Engineer: The target is an acyl carrier protein from Nonomuraea, and the binder is a nanobody.

Target sequence: MDELTTAVRAAWEQSLNVSVGDDADFFRLGGDSMKAITICAKVEESCQVRPRLRVLFDNPRFDAYVNAVSEIVREKRP

Starting nanobody: QVQLVETGGGLVQPGGSLRLSCTASGFTEPPFFATWYRQAPGKQRELVAVIIIATGRANYTDSVRGRFTISRDNTKNMVYLQMNSLKPEDTAVYYCNVDLTDSWGQGTQVTVSS

Computed backbone of the complex, before any changes:
């Protein structure tokens, strides 16, 4: 399991207070815009990128969100 | 560069109301969401309310839910916070933000005191 996936899962689990599987849906787990902002802050702290809130709203499934964040991280590297 | 200007703060008695305004400019794309934060002396800045610009859907921290209403006017690039039933605990400098920009305004002081 890569470090990015681990960090993003921790951000979701800490913000939503539930276990998060790969096929979890942010909104079905009780996510809202307040929790989404919290997740973005935790991802920035852990992964050194600041995903826009829109990314989570457009990709509410955990695995889709991780893929979207991974693309952002890859674009920041040489 | 994004610029944020907060207005509408003041001194009010407990149970009173205030309406805060936020003007945001300088962004290159339409913002997705706007927020209000507040910071009381000696405390960290805390998130108060969020609105999704396109839909108007809002969410609030528990301590203000039912008393505060965030809104926006997309034609004027304005965001508002209607604060009713104010309590001394609401005393803080209030800041708006759009899309979690690193730029912050000066804030507007709200003081709830008898």
């Amino acid at each position: 399991m890569d470090e990015l996936t681990t960090a993003v899962r921790a951000a979701w689990e800490q913000s939503l207070n539930v276990s998060v599987g790969d096929d979890a849906d942010f909104f079905r787990l009780g996510g809202d815009s307040m929790k989404a902002i919290t997740i973005c802050a935790k991802v920035e702290e852990s992964c050194q990128v600041r995903p826009r809130l829109r990314v989570l709203f457009d990709n509410p499934r955990f695995d889709a969100y991780v893929n979207a964040v991974s693309e952002i991280v890859r674009e920041k590297r040489p | 560069q994004v610029q944020l200007v907060e207005t509408g703060g003041g001194l009010v008695q407990p149970g009173g109301s205030l309406r805060l305004s936020c003007t945001a400019s300088g962004f290159t794309e339409p913002p997705f969401f706007a927020t209000w934060y507040r910071q009381a002396p000696g405390k960290q800045r805390e998130l108060v309310a969020v609105i999704i610009i396109a839909t108007g859907r809002a969410n609030y921290t528990d301590s203000v839910r039912g008393r505060f209403t965030i809104s926006r006017d997309n034609t004027k690039n304005m965001v508002y916070l209607q604060m009713n039933s104010l309590k001394p605990e609401d005393t803080a400098v209030y800041y708006c933000n759009v899309d979690l920009t690193d730029s912050w305004g000066q804030g507007t002081q709200v003081t709830v005191s008898s």

Analyst: The structures and binding effects that follow, however believable, are computed rather than measured.

Engineer: Numbering sequentially along each chain, what does changing the nanobody's threonine 35 to lysine do?

Analyst: The design is far less likely to bind, by the model. Thr35, in CDR1, only grazes the target's Ile37, and with lysine no reliable binding pose emerges. A long, charged side chain may fit poorly beside that hydrophobic residue.

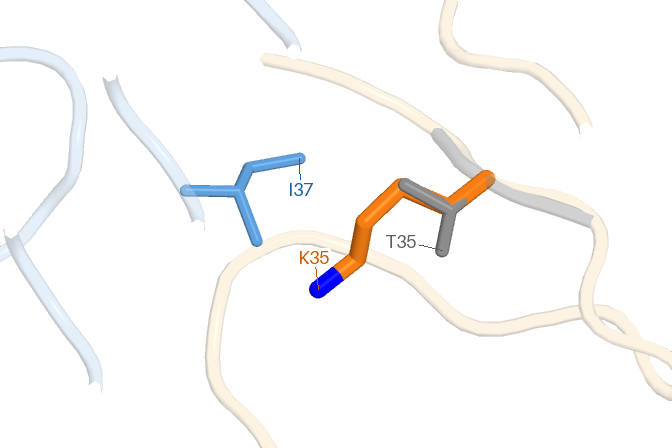
Threonine 35 to lysine, overlaid on the parent's pose near target Ile37, with the old side chain gray, the new one orange and target residues blue. These views use one predicted model apiece and draw its polar contacts as dashes; the text follows the consensus of the predictions, so the two can differ.

Engineer: What about leucine 100 to phenylalanine, in CDR3?

Analyst: Predicted binding is stronger, and this becomes the parent sequence. Leu100 offers a backbone hydrogen bond to the target's Arg50. Phe100 keeps it and also lies against the target's Ile37, Cys40, Arg50 and Leu53, so the ring probably covers a largely nonpolar patch that leucine leaves unused. The nanobody's Asn59 also gains a hydrogen bond to target Ser33.

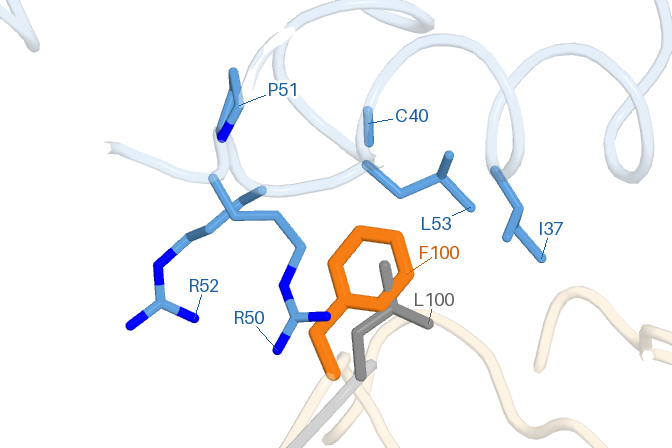
Leucine 100 to phenylalanine, with target Ile37, Cys40, Arg50 and Leu53.

Engineer: And phenylalanine 33 to tryptophan with aspartate 102 to leucine?

Analyst: The modelled interface deteriorates sharply, leaving no dependable pose. In the parent, CDR1's Phe33 rests on the target's Ile37 and Leu53, and CDR3's Asp102 forms a salt bridge with target Arg50. Tryptophan may be too bulky and leucine cannot pair with a charge, but their effects cannot be separated.

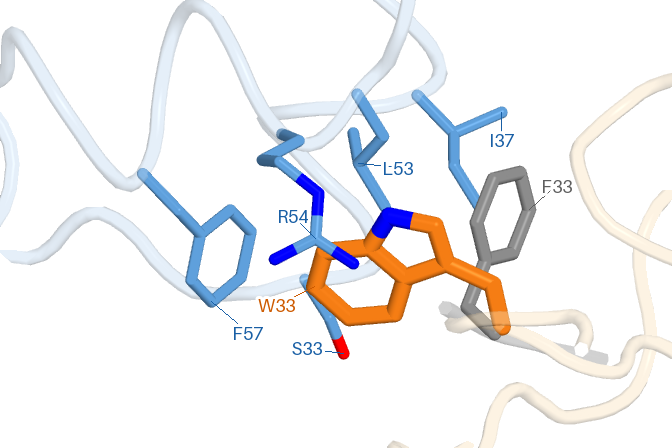
Phenylalanine 33 to tryptophan, overlaid on the parent's pose near target Ile37 and Leu53.

Engineer: How does valine 50 to tryptophan fare?

Analyst: It is predicted to be very damaging. Val50, in CDR2, nestles against Ser33, Met34 and Ile37 on a target helix. The model cannot place the tryptophan design with confidence, which suggests too little room for the large ring.

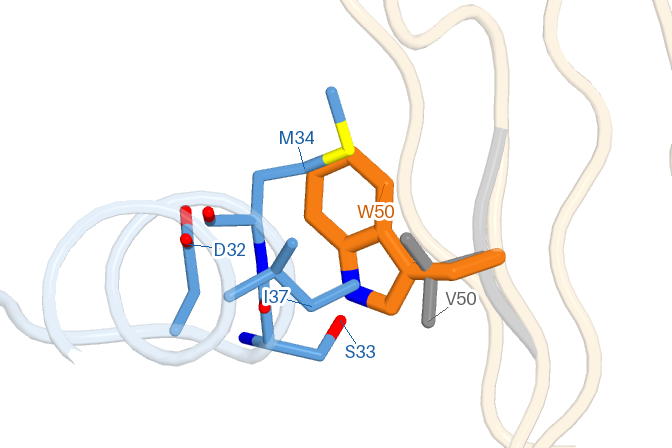
Valine 50 to tryptophan, overlaid on the parent's pose near target Ser33, Met34 and Ile37.

Engineer: Suppose we change isoleucine 52 to valine and phenylalanine 100 to glycine.

Analyst: Predicted binding is much weaker, with no convincing complex. Valine shortens the CDR2 side chain that meets the target's Phe57, while glycine removes the ring covering target Ile37, Cys40 and Leu53. Both give up nonpolar surface, and either could be responsible.

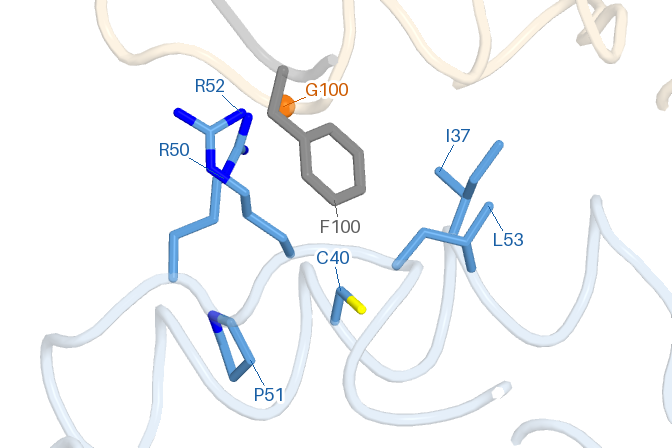
Phenylalanine 100 to glycine, with target Ile37, Cys40, Arg50 and Leu53.

Engineer: What happens with isoleucine 52 to glutamine plus asparagine 59 to aspartate?

Analyst: By the model, that pair is much less likely to bind, and its pose is uncertain. Glutamine puts a polar group where isoleucine touches the target's Phe57. Asn59, also in CDR2, sits against target Asp32 and hydrogen bonds to target Ser33, so aspartate could bring like charges together. Neither explanation is tested alone.

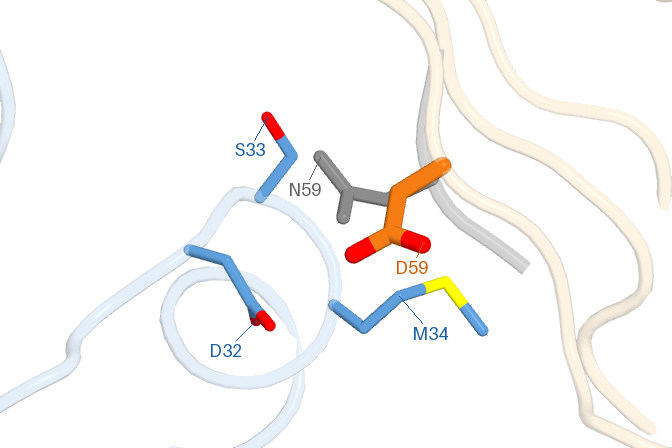
Asparagine 59 to aspartate, with target Asp32, Ser33 and Met34.

Engineer: And glutamate 29 to phenylalanine with phenylalanine 100 to leucine?

Analyst: The modelled interface deteriorates badly, and no trustworthy pose remains. CDR1's Glu29 forms a salt bridge with the target's Arg52, which phenylalanine cannot do, and leucine gives up the ring's packing at 100. The starting nanobody does adopt a pose with Leu100, so the change at 29 probably contributes.

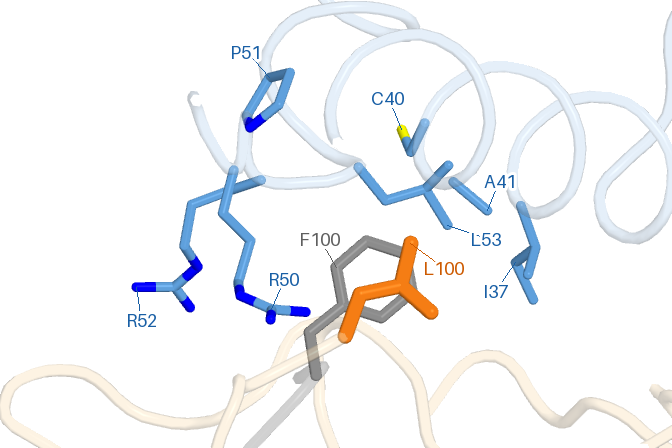
Phenylalanine 100 to leucine, with target Ile37, Cys40, Arg50 and Leu53.

Engineer: What does phenylalanine 32 to leucine do?

Analyst: That substitution is predicted to be severely damaging. Phe32, in CDR1, spreads over Leu53, Arg54 and Phe57 on a target helix, whereas the leucine design has no clear placement. Being hydrophobic is apparently not enough, and the broad, flat ring may be what matters.

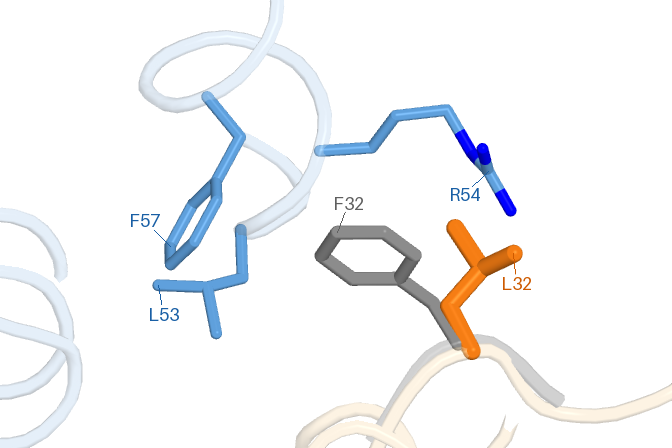
Phenylalanine 32 to leucine, overlaid on the parent's pose near target Leu53, Arg54 and Phe57.

Engineer: How about phenylalanine 100 to tyrosine?

Analyst: Predicted binding is far weaker. Tyrosine retains the contacts with target Cys40 and Arg50, touches target Ala41 and hydrogen bonds to target Glu44, but leaves the target's Ile37 and Leu53. Elsewhere, the nanobody's Asp99 gains a salt bridge to target Arg52, its Thr101 gains a backbone hydrogen bond to target Arg50, and its Asn59 trades its previous contacts for a hydrogen bond to target Asp32. The added polar bonds seemingly cannot replace the lost hydrophobic packing.

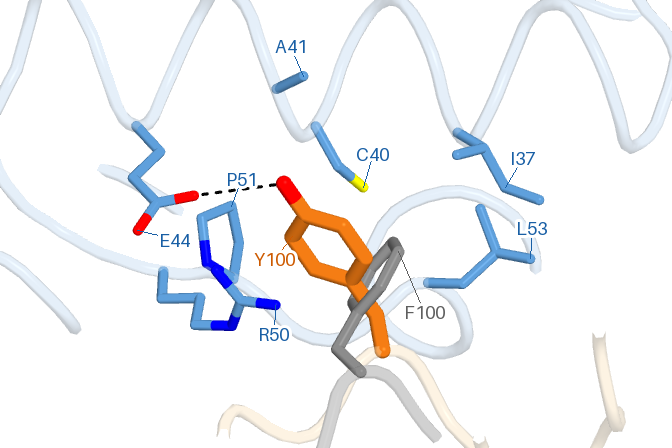
Phenylalanine 100 to tyrosine, with target Ile37, Cys40, Ala41, Glu44, Arg50 and Leu53.

Engineer: And isoleucine 52 to leucine?

Analyst: It is predicted to be tolerated, with essentially no change, so the parent sequence stays. Leucine meets the target's Phe57 as isoleucine does, although the nanobody's Phe100 loses touch with target Leu53. Similar size and hydrophobicity seem sufficient at 52.

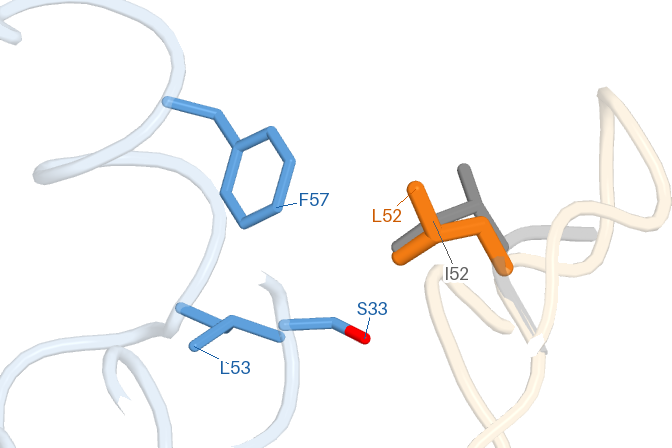
Isoleucine 52 to leucine, with target Ser33, Leu53 and Phe57.

Engineer: What comes of valine 50 to isoleucine together with asparagine 59 to isoleucine?

Analyst: The design is far less likely to bind, by the model, which finds no credible pose. Extra bulk at 50 could crowd the target's Ser33, Met34 and Ile37, and isoleucine at 59 cannot make asparagine's hydrogen bond to target Ser33. The share of each is unknown.

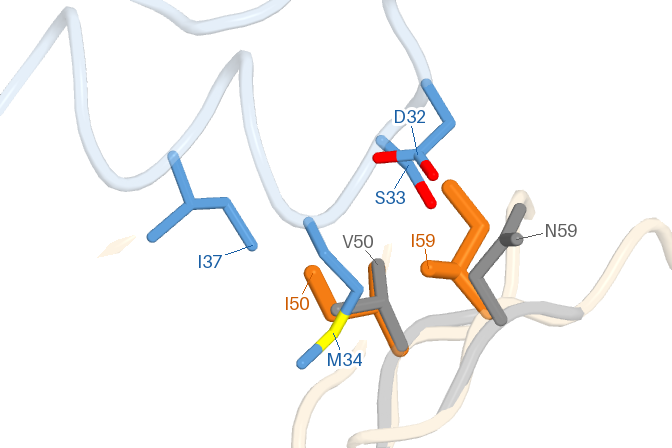
Valine 50 to isoleucine and asparagine 59 to isoleucine, overlaid on the parent's pose near target Asp32, Ser33, Met34 and Ile37.

Engineer: What about phenylalanine 33 to leucine?

Analyst: The modelled interface deteriorates greatly. Leucine still reaches the target's Leu53 but no longer its Ile37. The nanobody's Asn59 again exchanges its contacts for a hydrogen bond to target Asp32, its Phe100 picks up target Ala41, and its Thr101 makes a backbone hydrogen bond to target Arg50. These shifts do not clearly explain so large a drop.

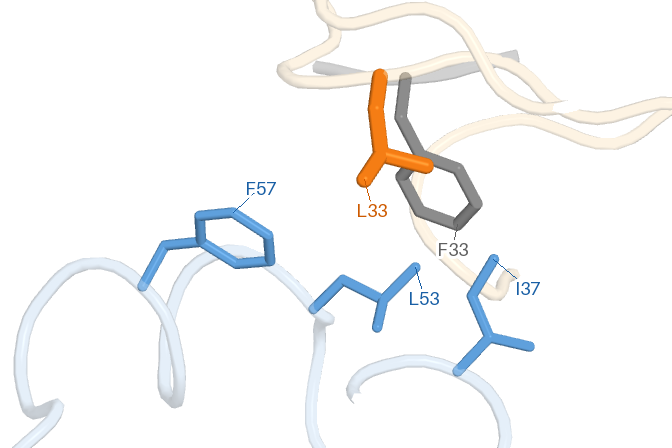
Phenylalanine 33 to leucine, with target Ile37, Leu53 and Phe57.

Engineer: And asparagine 59 to valine?

Analyst: Much weaker binding is predicted, without a settled pose. Asparagine lies against the target's Asp32 and hydrogen bonds to its Ser33. Valine's side chain has no polar group, so this lone substitution suggests that the site favors a hydrogen-bonding partner.

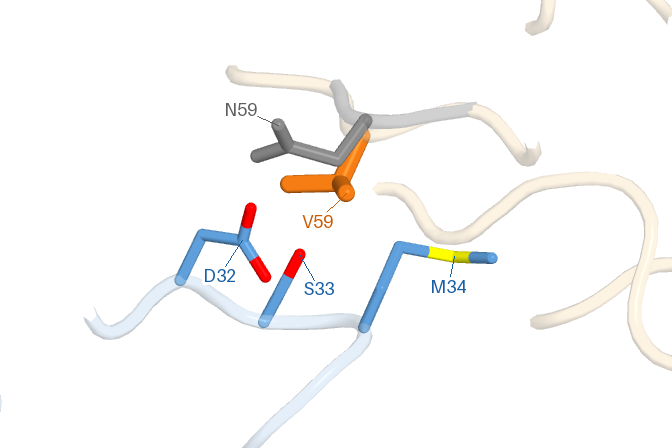
Asparagine 59 to valine, overlaid on the parent's pose near target Asp32, Ser33 and Met34.

Engineer: How does the nanobody respond to isoleucine 53 to leucine with threonine 101 to serine?

Analyst: The pair is predicted to be advantageous, and both enter the parent sequence. Neither position, 53 in CDR2 or 101 in CDR3, touches the target consistently before or after, so contacts do not explain the gain. Removing branching near the backbone might help the loops settle, but neither substitution can be credited individually.

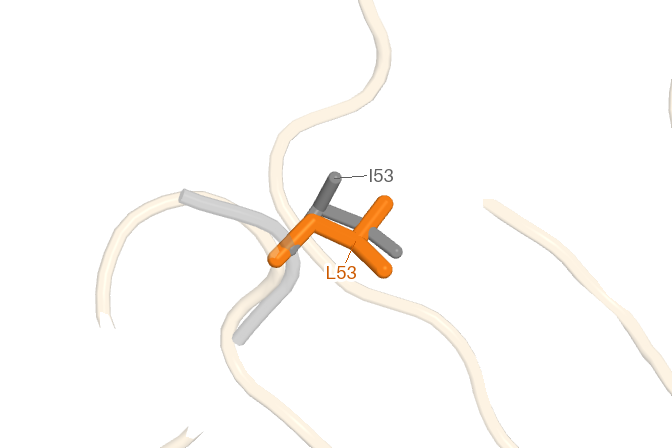
Isoleucine 53 to leucine, with no target residue near enough to draw.

Engineer: What does valine 50 to asparagine do?

Analyst: Predicted binding becomes far weaker, and the model offers no reliable complex. Asparagine is close to valine in size but would put a polar amide against the target's Met34 and Ile37. Together with the tryptophan result, this suggests a need for something both small and nonpolar.

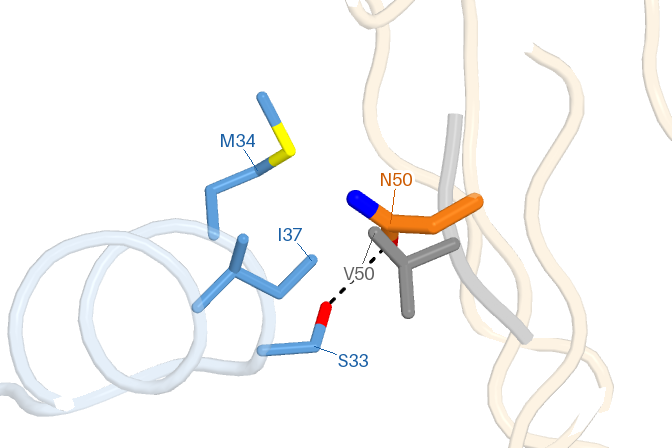
Valine 50 to asparagine, with target Ser33, Met34 and Ile37.

Engineer: And phenylalanine 33 to histidine?

Analyst: The modelled interface improves, making this the parent sequence. Histidine keeps the contact with target Leu53 and drops target Ile37, just as leucine does, so that loss alone cannot explain leucine's result. A compact, flat ring may be what suits the position. CDR3 also shifts its contacts: Asp99 forms a salt bridge with the target's Arg52 and Phe100 leans on that arginine, while Phe100's backbone hydrogen bond and Asp102's salt bridge to target Arg50 disappear.

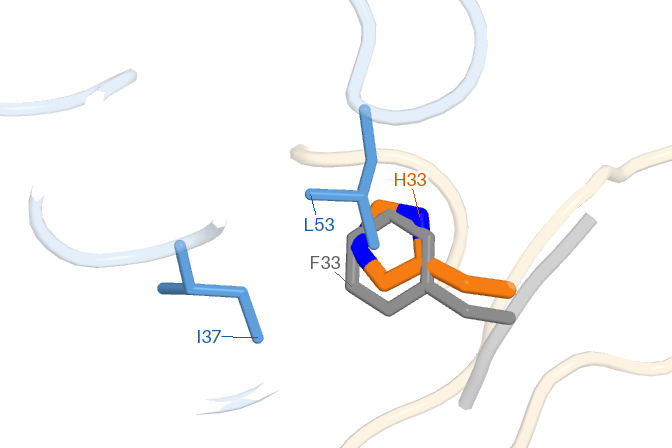
Phenylalanine 33 to histidine, with target Ile37 and Leu53.

Engineer: On this parent, what does phenylalanine 32 to leucine do?

Analyst: It is again predicted to be highly damaging, with no secure pose. Even beside His33, the nanobody appears to need the ring that covers the target's Leu53, Arg54 and Phe57.

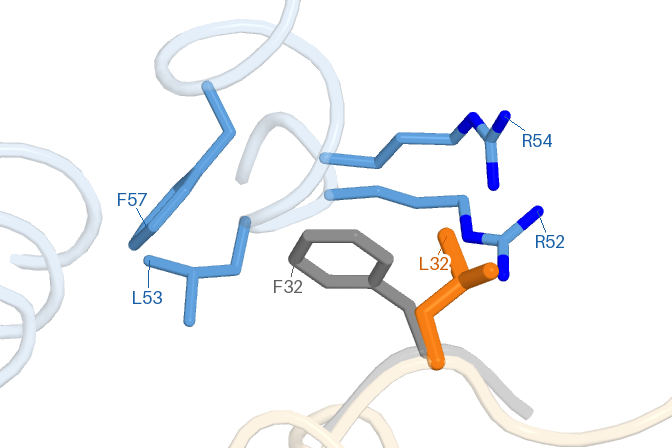
Phenylalanine 32 to leucine, overlaid on the parent's pose near target Arg52, Leu53, Arg54 and Phe57.

Engineer: Which design is best overall?

Analyst: The one carrying phenylalanine 33 to histidine, isoleucine 53 to leucine, leucine 100 to phenylalanine and threonine 101 to serine. Its predicted binding is far stronger than the starting nanobody's, and its interface is modelled with confidence.

Final nanobody: QVQLVETGGGLVQPGGSLRLSCTASGFTEPPFHATWYRQAPGKQRELVAVIILATGRANYTDSVRGRFTISRDNTKNMVYLQMNSLKPEDTAVYYCNVDFSDSWGQGTQVTVSS

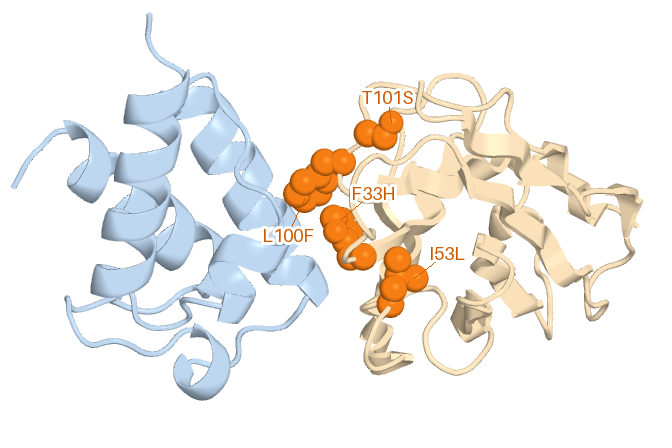
The whole final complex, with the target pale blue, the nanobody pale orange and side chains that differ from the start as orange spheres.

Engineer: So what does this target want from a binder?

Analyst: The predictions favor closely fitted nonpolar contacts on its helices. The nanobody's Phe32 covers target Leu53, Arg54 and Phe57, and its Phe100 covers target Ile37, Cys40 and Leu53. Its small Val50 and framework Leu47 meet target Met34 and Ile37. Binder position 52 takes isoleucine or leucine against target Phe57, and binder position 33 does best with histidine against target Leu53.

The target's loops call for polar partners: the nanobody's Glu29 and Asp99 pair with target Arg52, and its Asn59 hydrogen bonds to target Asp32. In the binder, the predictions argue against leucine at 32 or 33, lysine at 35, bulky or polar residues at 50, valine at 59 and tyrosine at 100, where extra polar bonds appear to be a poor exchange for hydrophobic fit.